# Designing an antibody Fv against a putative integron gene cassette protein

The target is a bacterial putative integron gene cassette protein: MSYLRTQLATDFPAPTNWWQRLLDIDTANPGYRGKYHLVRSWLIEFDQSGDPWREIALDEQGSVVFAGPSQKDYGFWLDTNMREPDFSGESVTIEYFEQMWAASGVVAP

The starting Fv, with each chain numbered sequentially: VH: QVQLVQSGAEVKKPGASVKVSCKAFGYNFLFYDIHWVRQAPGQGLEWVGWILPVNGKTNYAQKFQGRVTMTRDTSISTAYMELSRLRSDDTAVYYCARAKGRLRSLDIWGQGTMVTVSS VL: DIQMTQSPSSVSASVGDRVTIACRASESISNYLNWYQQRPGKAPQLLIYAADNLHSGVPSRFSGSGSGTDFTLTINSLQPEDFATYYCQQYGTDPSTFGGGTKLEIK

The two are predicted to dock like this:
């Protein structure tokens, strides 16, 4: 397992009107809905093959916005074709990742 | 609302090149492979290759190595496939499609671009 | 490269019939197989992914099964809109390859 902080996918616009909120349906990640605009960085756990396993979205203050996968959320990066070499970012320790995962309260499926 | 819109039909002579565009709407263009698949008249589907927009990494079917170039312009969420040294058996409809997840299922397809190569 | 063999190449059937289409890989691809439907003059559309999972919005009369080398698409109560060509695709190894297609025609 390896662990990365990345700033990819941190430019989501805030919802600007009610009908855009109704059309912004995230069927893979219903628990992330409406929170993407708060995301300033991601922590990602990769397996030995370089596939994403767990993810934690962090806000500007470094607090958890959401995390996955879970029983209801598939995972944002798991839903992409991205693998570890495709990301830009910096390594983080397993200890830091696990601390933030615990803070998320999410149980992996 | 998620869709891929391709450029219009092309008529080319043997030996020429063609560049087909594929503009993405309604999803984050950077993080999903765009696959190119072609279909000759009355024939089945043939995989040409893919591109990952965030870094431009490509993978081409061996049959097309040296003749195909896949590129993208991330500022306009558009992928391109250029096929050079055209021959009559390159006549086909060329589709772009988004691959989704590790399963690489092609869940959104462009409308197709007919490329006709005739002398 | 992995060859994908579809059978039959065509089938005639009536509305309400049960139709089965087979796809065989030249070597094991686990469950890395997708099914697509292509109506005349239209782009293909995803029906089934990972051998047996229905894509969102696909009617429950469609089902997929199989693993390894032998895969099946079944349509249990054929409807008029189901007359199309069906393709399997393996994605277990590059290059991804498609079966030759099965044309489903109205009897």
């Amino acid at each position: 397992m390896s662990y990365l902080r990345t700033q990819l996918a941190t430019d989501f616009p805030a919802p600007t009107n009610w009908w855009q909120r109704l059309l912004d349906i995230d069927t893979a990640n219903p628990g992330y809905r409406g929170k993407y605009h708060l995301v300033r960085s991601w922590l990602i756990e990769f397996d030995q093959s370089g596939d994403p396993w767990r993810e934690i979205a962090l806000d500007e203050q470094g607090s958890v916005v959401f995390a996955g996968p879970s029983q209801k959320d598939y995972g944002f990066w798991l839903d992409t074709n991205m693998r570890e070499p495709d990301f830009s970012g910096e390594s983080v320790t397993i200890e830091y990742f696990e601390q933030m995962w615990a803070a998320s309260g999410v149980v992996a499926p | 609302q998620v869709q891929l819109v391709q450029s219009g039909a092309e008529v080319k002579k043997p030996g020429a090149s063609v560049k087909v565009s594929c503009k993405a709407f309604g999803y984050n263009f950077l993080f999903y492979d765009i696959h190119w698949v072609r279909q000759a008249p009355g024939q089945g589907l043939e995989w040409v290759g893919w591109i990952l927009p965030v870094n431009g990494k490509t993978n081409y079917a061996q049959k097309f190595q040296g003749r195909v170039t896949m590129t993208r312009d991330t500022s306009i969420s558009t992928a391109y496939m250029e096929l050079s040294r055209l021959r009559s058996d390159d006549t086909a409809v060329y589709y772009c499609a988004r691959a989704k997840g590790r399963l690489r299922s092609l869940d959104i397809w462009g409308q197709g671009t007919m490329v006709t190569v005739s002398s | 490269d992995i060859q994908m063999t579809q059978s039959p190449s065509s089938v005639s059937a009536s509305v309400g019939d049960r139709v089965t289409i087979a796809c065989r890989a030249s070597e094991s691809i686990s469950n890395y197989l997708n099914w697509y439907q292509q109506r005349p003059g239209k782009a293909p559309q995803l029906l089934i992914y990972a051998a047996d999972n229905l894509h969102s919005g696909v009617p429950s009369r469609f089902s997929g099964s199989g693993s390894g080398t032998d895969f099946t698409l079944t349509i249990n109560s054929l409807q008029p809109e189901d007359f199309a060509t069906y393709y399997c695709q393996q994605y277990g190894t590059d290059p991804s390859t498609f079966g030759g297609g099965t044309k489903l025609e109205i009897k």

All structures and outcomes here are computed predictions, not measurements.

## The heavy-chain CDR3 loop

The first trial is heavy-chain Gly101Glu. The backbone of this glycine hydrogen-bonds to target Asn81 and to the backbone of target Asp79. How, does the mutation change predicted binding?

It erodes predicted binding severely, so the starting design remains the parent sequence. The variant cannot be placed reliably on the target. Glycine probably lets the loop lie close enough for those backbone bonds, whereas glutamate adds bulk and a negative charge near Asp79.

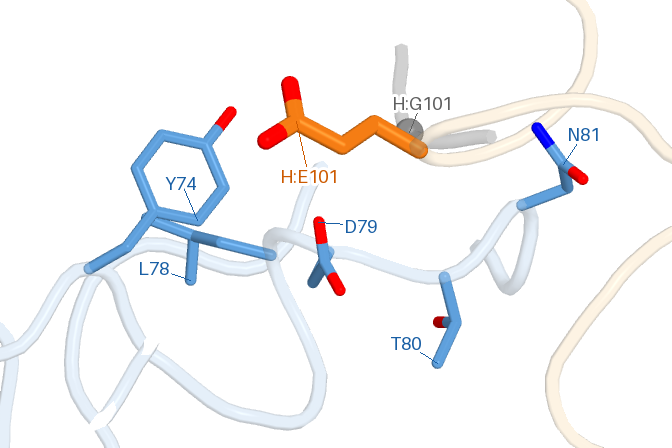
Heavy-chain Gly101Glu is overlaid on the parent pose, with the old residue gray, the new one orange and target residues, including Asp79 and Asn81, blue. Dashes in these pictures mark polar contacts in a single prediction; the discussion ignores those that don't recur across predictions.

Next door, heavy-chain Lys100 rests against target Asp79 and forms a salt bridge with it. If we swap in Lys100Thr, is the binder predicted to hold on any differently?

Yes, its modelled hold weakens, and lysine stays. No dependable structure emerges, but a short, neutral threonine cannot make that salt bridge, which may explain the loss.

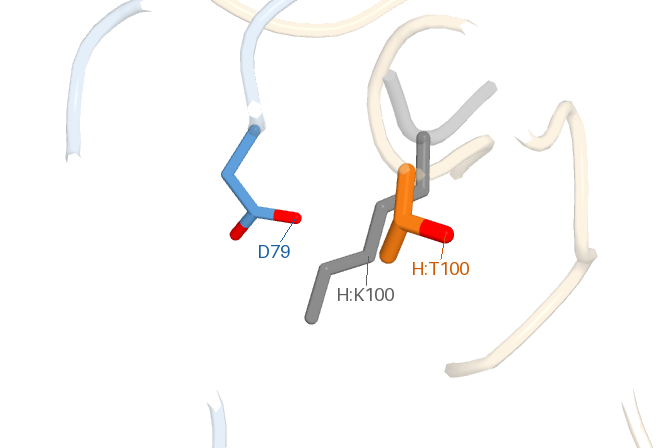
Heavy-chain Lys100Thr is shown beside target Asp79.

Heavy-chain Lys100Arg replaces the same partner of target Asp79. Would we expect this variant to bind better or worse than the parent sequence?

Better, by the prediction, and Arg100 is carried forward. Arginine keeps both the packing and the salt bridge, so the contacts alone do not explain the gain. Perhaps its longer reach and broad guanidinium group meet the carboxylate at a better angle.

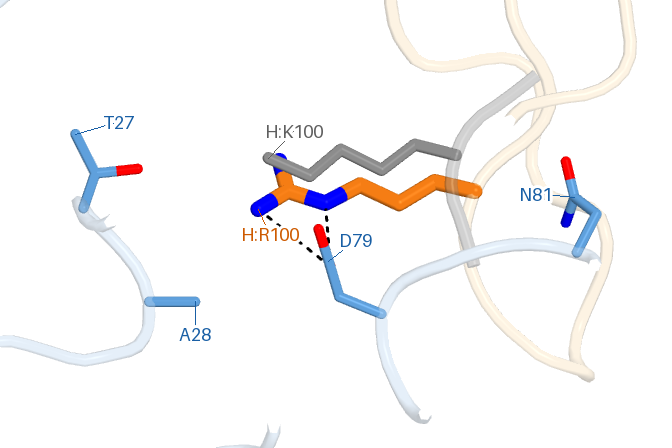
Heavy-chain Lys100Arg is shown with target Thr27, Ala28, Asp79 and Asn81.

## Heavy-chain CDR1 and the two CDR3 loops

Heavy-chain Phe31 nestles among target Ala9, Phe76, Trp77, Thr80 and Met82, and shares a backbone hydrogen bond with target Asn81. What's the verdict on Phe31Asn?

Unfavourable, with far weaker predicted binding, so Phe31 stays. The variant's position on the target is uncertain. A small polar amide is presumably a poor substitute for a ring in this largely hydrophobic pocket.

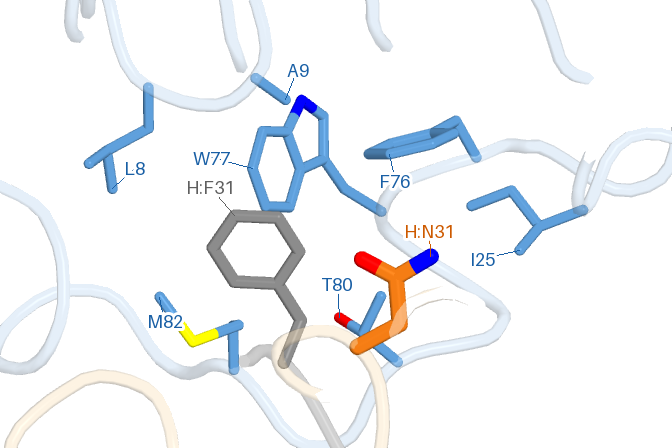
Heavy-chain Phe31Asn is overlaid on the parent pose, among target Ala9, Phe76, Trp77 and Met82.

Light-chain Pro95, in CDR3, makes no lasting contact with the target. With Pro95Thr, is predicted binding tightened or loosened?

Tightened, by the look of the model, and Thr95 joins the parent sequence. Threonine makes no lasting contact either, so the effect seems indirect. Releasing proline's constraint on the backbone might let the loop settle more comfortably.

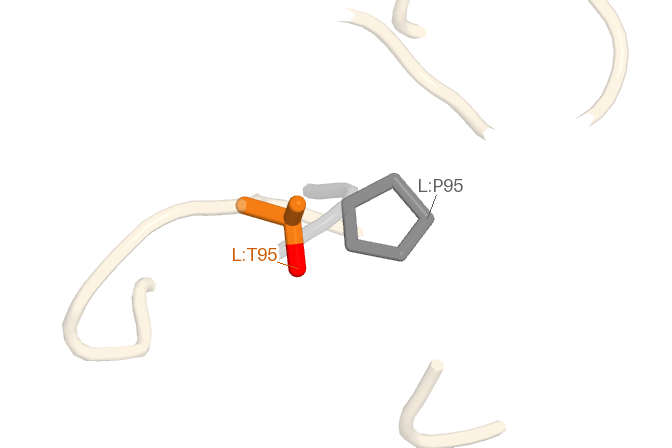
Light-chain Pro95Thr is shown, with no target residue close enough to draw.

Heavy-chain Arg102 lies against target Asp51 and hydrogen-bonds to the backbone of target Pro52. Put briefly, what does Arg102Trp do to predicted binding?

It erodes predicted binding sharply, and arginine is retained. With no trustworthy pose, we can only infer that a rigid, uncharged indole suits this acidic spot less well than a flexible, positive side chain.

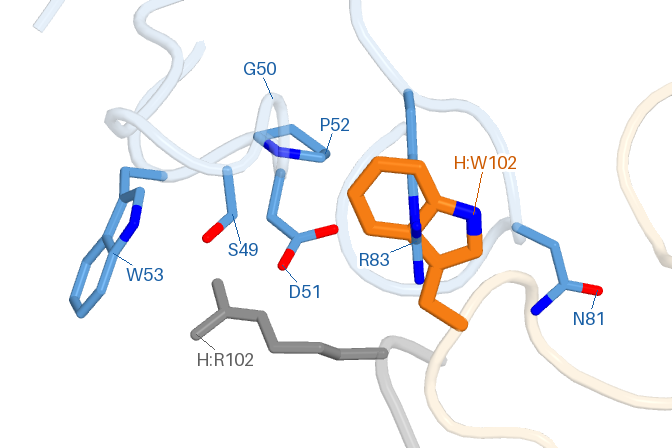
Heavy-chain Arg102Trp is overlaid on the parent pose, near target Asp51, Pro52 and Trp53.

Light-chain Thr93, in CDR3, only grazes target Arg83. If we swap in Thr93Trp, does the modelled binder hold on any differently?

Not really; the prediction is about the same, and Thr93 stays. Tryptophan does lie against Arg83, but heavy-chain Arg102 loses its hydrogen bond to target Pro52, and heavy-chain Arg104 loses its packing and hydrogen bond with target Asn81. The gain and the losses may cancel.

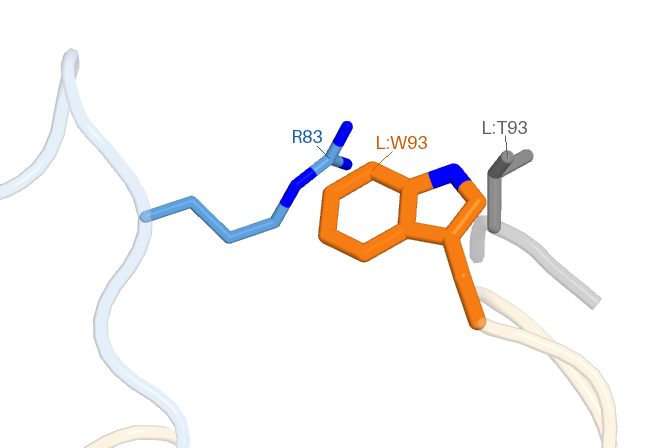
Light-chain Thr93Trp is shown beside target Arg83.

## Around heavy-chain CDR2 and CDR1

Heavy-chain Val54, in CDR2, touches target Met82. Would Val54Tyr be expected to bind better or worse than the parent sequence?

Better than the parent, in the computed ranking, so Tyr54 is kept. Tyrosine maintains the contact with Met82 and also reaches target Leu8. Its ring probably covers hydrophobic surface that valine is too short to reach.

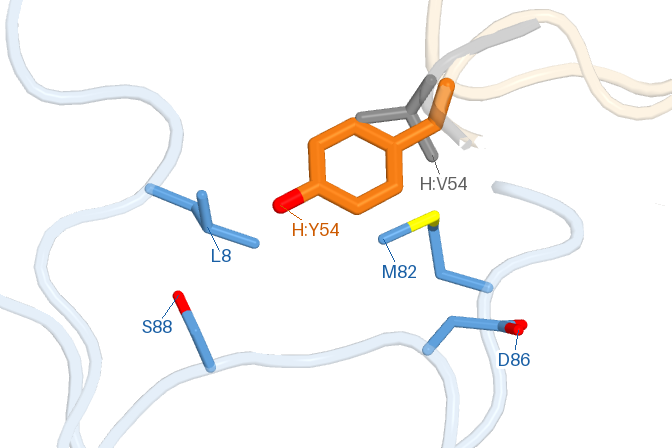
Heavy-chain Val54Tyr is shown with target Leu8, Met82 and Asp86.

With Tyr54 in place, heavy-chain Phe31 still contacts target Ala9, Phe76, Trp77, Thr80 and Met82, and bonds to the Asn81 backbone. What's the verdict on Phe31Asn in this background?

Unfavourable again: predicted binding is far weaker, and the parent sequence stands. Once more, no reliable pose is found. The extra packing from Tyr54 apparently cannot make up for the missing phenyl ring.

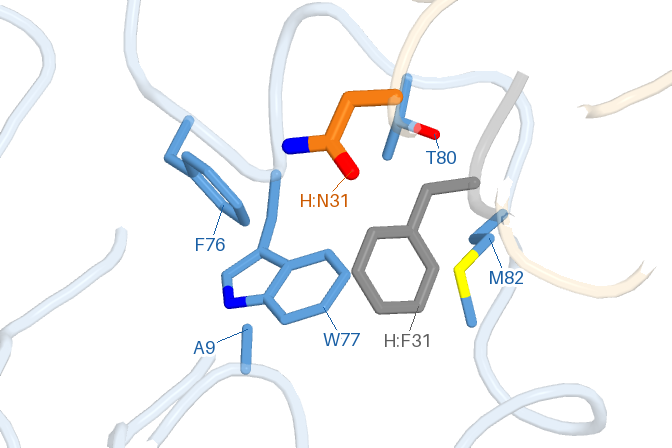
Heavy-chain Phe31Asn is shown among target Ala9, Phe76, Trp77, Thr80 and Met82.

Heavy-chain Tyr32 rests on target Asp79 and Thr80 and hydrogen-bonds to Asp79. Its neighbour Asp33 touches target Asn81 and bonds to it through its own backbone. With Tyr32His + Asp33Glu, is modelled binding tightened or loosened?

Seemingly neither, so the pair is not adopted. His32 only brushes target Asp79, Thr80 and Asn81, and heavy-chain Phe31 loses touch with target Phe76, while Glu33 preserves aspartate's contacts. Those lost contacts may matter little, or one mutation may offset the other.

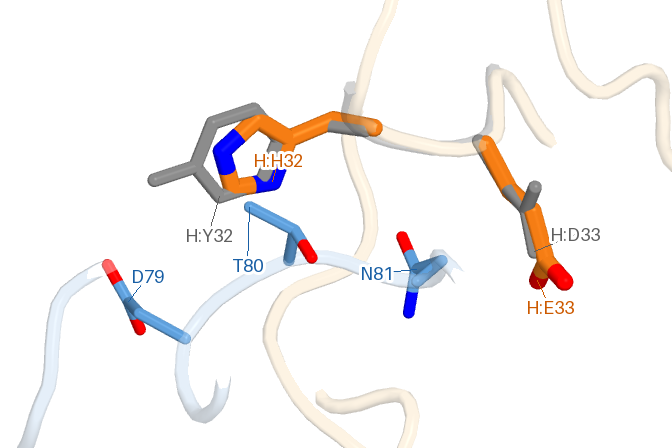
Heavy-chain Tyr32His + Asp33Glu is shown with target Asp79, Thr80 and Asn81.

The next trial is heavy-chain Asn28Ile + light-chain Tyr91Thr, in CDR1 and CDR3 respectively. Neither original residue touches the target consistently. How, in short, does the pair change predicted binding?

It boosts predicted binding, and both mutations enter the parent sequence. Ile28 now meets target Trp19 and Phe76. Thr91 makes no stable contact, and light-chain Thr93 loses a backbone hydrogen bond to target Arg83. The new hydrophobic packing is a plausible cause of the gain, but this trial cannot divide the credit between the mutations.

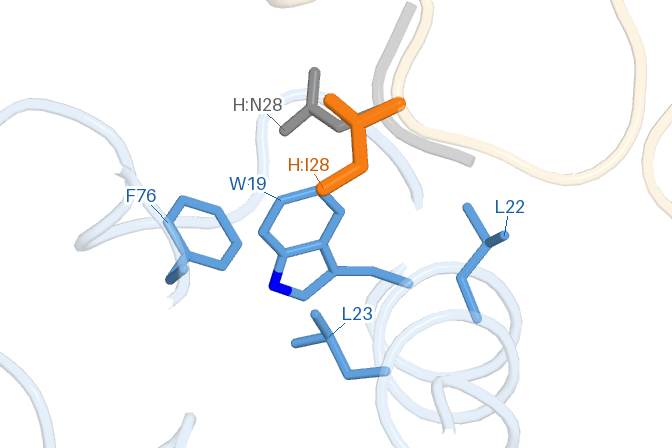
Heavy-chain Asn28Ile is shown with target Trp19, Leu22, Leu23 and Phe76.

Now take heavy-chain Phe31Ile, where the ring lies among target Ala9, Phe76, Trp77, Thr80 and Met82. If we make that swap, is the binder predicted to hold on any differently?

Yes, its computed hold is far weaker, and Phe31 remains. Isoleucine keeps the backbone bond to target Asn81 and still touches Phe76, Thr80 and Met82, but it misses Ala9 and Trp77. Heavy-chain Arg104 also stops packing against Asn81. Hydrophobicity alone seems insufficient: the pocket probably needs the reach and flat shape of the ring.

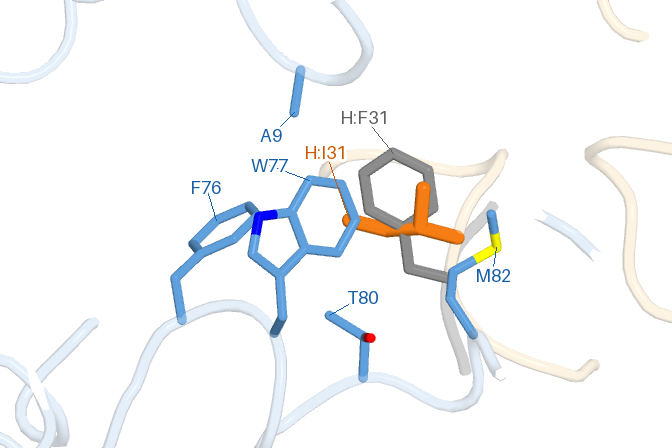
Heavy-chain Phe31Ile is shown among target Ala9, Phe76, Trp77, Thr80 and Met82.

## The two CDR1 loops and heavy-chain CDR2

Light-chain Tyr32, in CDR1, makes only glancing contact with target Asp51. Would Tyr32Arg be predicted to bind better or worse than the parent sequence?

Neither; it comes out about the same, and tyrosine stays. Arg32 finds no lasting partner on the target, although heavy-chain Arg102 regains its hydrogen bond to the backbone of target Pro52. Placing a positive charge near an aspartate does not guarantee a salt bridge.

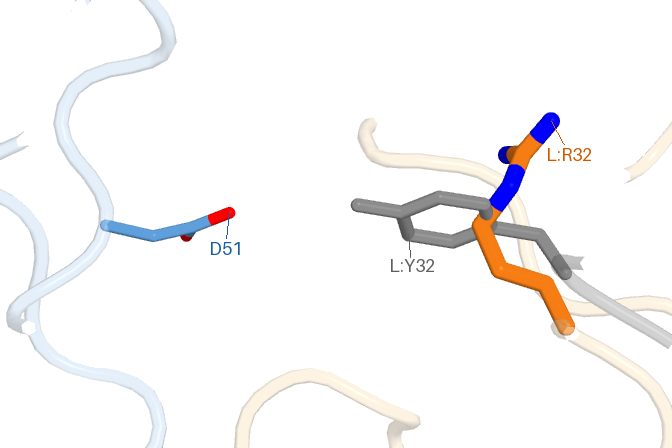
Light-chain Tyr32Arg is shown near target Asp51.

Heavy-chain Tyr54 spans target Leu8 and Met82. What's the verdict on Tyr54Ser?

Unfavourable, with weaker predicted binding, so Tyr54 is retained. Serine touches Met82 but not Leu8, while heavy-chain Arg102 gains a salt bridge with target Asp51. Valine and serine both miss Leu8 and both rank below tyrosine, which suggests that reach matters here.

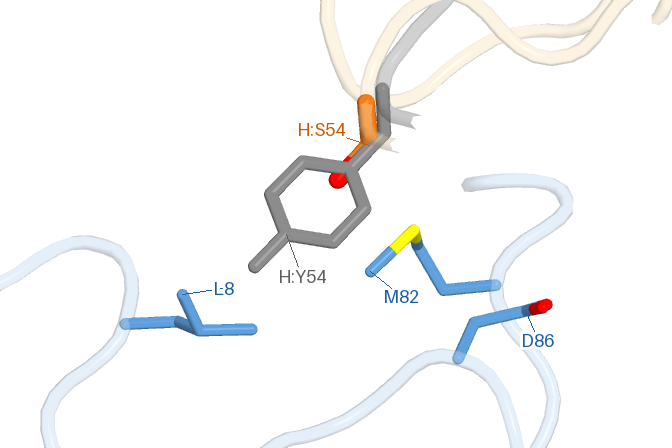
Heavy-chain Tyr54Ser is shown with target Leu8, Met82 and Asp86.

Heavy-chain Ile28 leans on target Trp19 and Phe76, while heavy-chain Tyr32 contacts target Asp79 and Thr80, with a hydrogen bond to the former. With Ile28Asn + Tyr32Ser, is predicted binding tightened or loosened?

Loosened, by the look of the model, and the parent sequence is unchanged. Asn28 has no consistent contact, Ser32 only skims target Asp79, Thr80 and Asn81, and heavy-chain Arg104 loses its packing against Asn81. This fits a useful role for Ile28, but removing the tyrosine could also be responsible.

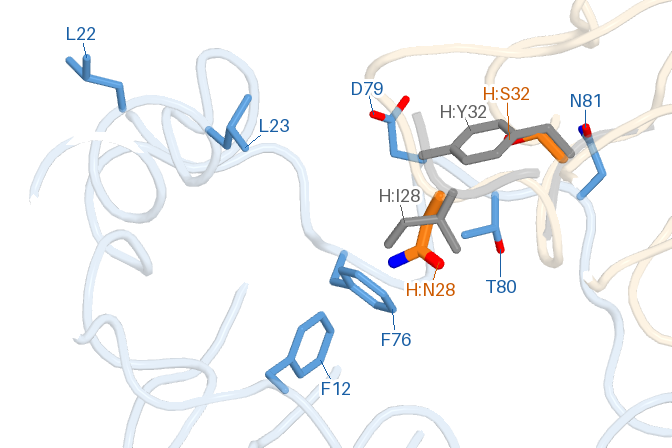
Heavy-chain Ile28Asn + Tyr32Ser is shown with target Phe76, Asp79, Thr80 and Asn81.

In heavy-chain CDR2, Leu52 sits against target Met82 and Asp86, and Asn55 hydrogen-bonds to that same aspartate. How does Leu52Tyr + Asn55Ser change predicted binding?

It erodes predicted binding badly, and neither mutation is kept. Tyr52 touches target Asn81, Met82 and Asp86 and hydrogen-bonds to Asp86, while Ser55 makes no lasting contact. Heavy-chain Tyr54 and Arg100 gain packing against target Asp86 and Asp79, respectively. However, the salt bridges from heavy-chain Lys57 to target Asp86 and from light-chain Asp94 to target Arg83 disappear. Their loss may outweigh the new contacts, though neither mutation can be singled out.

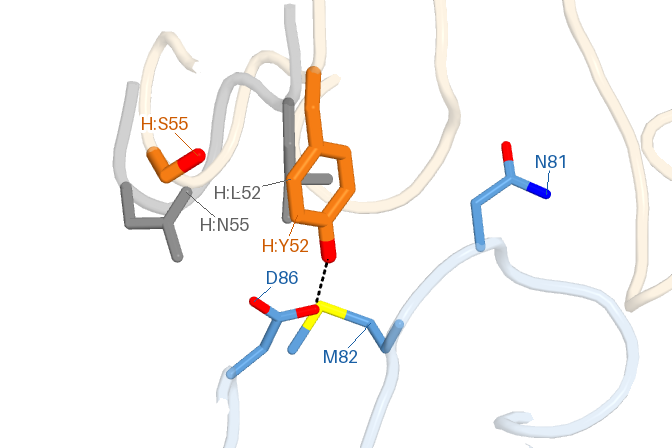
Heavy-chain Leu52Tyr + Asn55Ser is shown with target Asn81, Met82 and Asp86.

## The whole interface

The best design carries heavy-chain Asn28Ile + Val54Tyr + Lys100Arg and light-chain Tyr91Thr + Pro95Thr. It is predicted to bind far better than the start, with a confidently modelled interface.

Its sequence is: VH: QVQLVQSGAEVKKPGASVKVSCKAFGYIFLFYDIHWVRQAPGQGLEWVGWILPYNGKTNYAQKFQGRVTMTRDTSISTAYMELSRLRSDDTAVYYCARARGRLRSLDIWGQGTMVTVSS VL: DIQMTQSPSSVSASVGDRVTIACRASESISNYLNWYQQRPGKAPQLLIYAADNLHSGVPSRFSGSGSGTDFTLTINSLQPEDFATYYCQQTGTDTSTFGGGTKLEIK

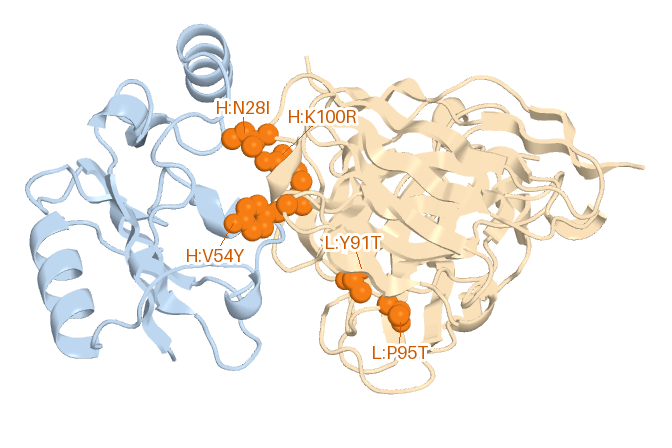
The final complex is shown with the target pale blue, the binder pale orange and the side chains that differ from the start as orange spheres.

So what does this target want from a binder? On its hydrophobic surface, the predictions strongly favour heavy-chain Phe31, in the pocket around target Phe76, Trp77 and Met82. They also favour a large ring at heavy-chain position 54 to reach target Leu8 and, less certainly, a hydrophobic side chain at heavy-chain position 28 beside target Trp19.

On its polar surface, they favour arginine at heavy-chain positions 100 and 102, facing target Asp79 and Asp51, with Gly101 between them for backbone hydrogen bonding. They also support preserving heavy-chain Leu52, Asn55 and Lys57 around target Asp86, and light-chain Asp94 opposite target Arg83. Away from direct contact, threonine is preferred to proline at light-chain position 95.

In the heavy chain, the predictions argue against shrinking Phe31 or Tyr54, putting an acidic side chain at position 101, or removing the positive charge on either side of it. Added contacts are best judged by what they displace, especially when a salt bridge is at stake.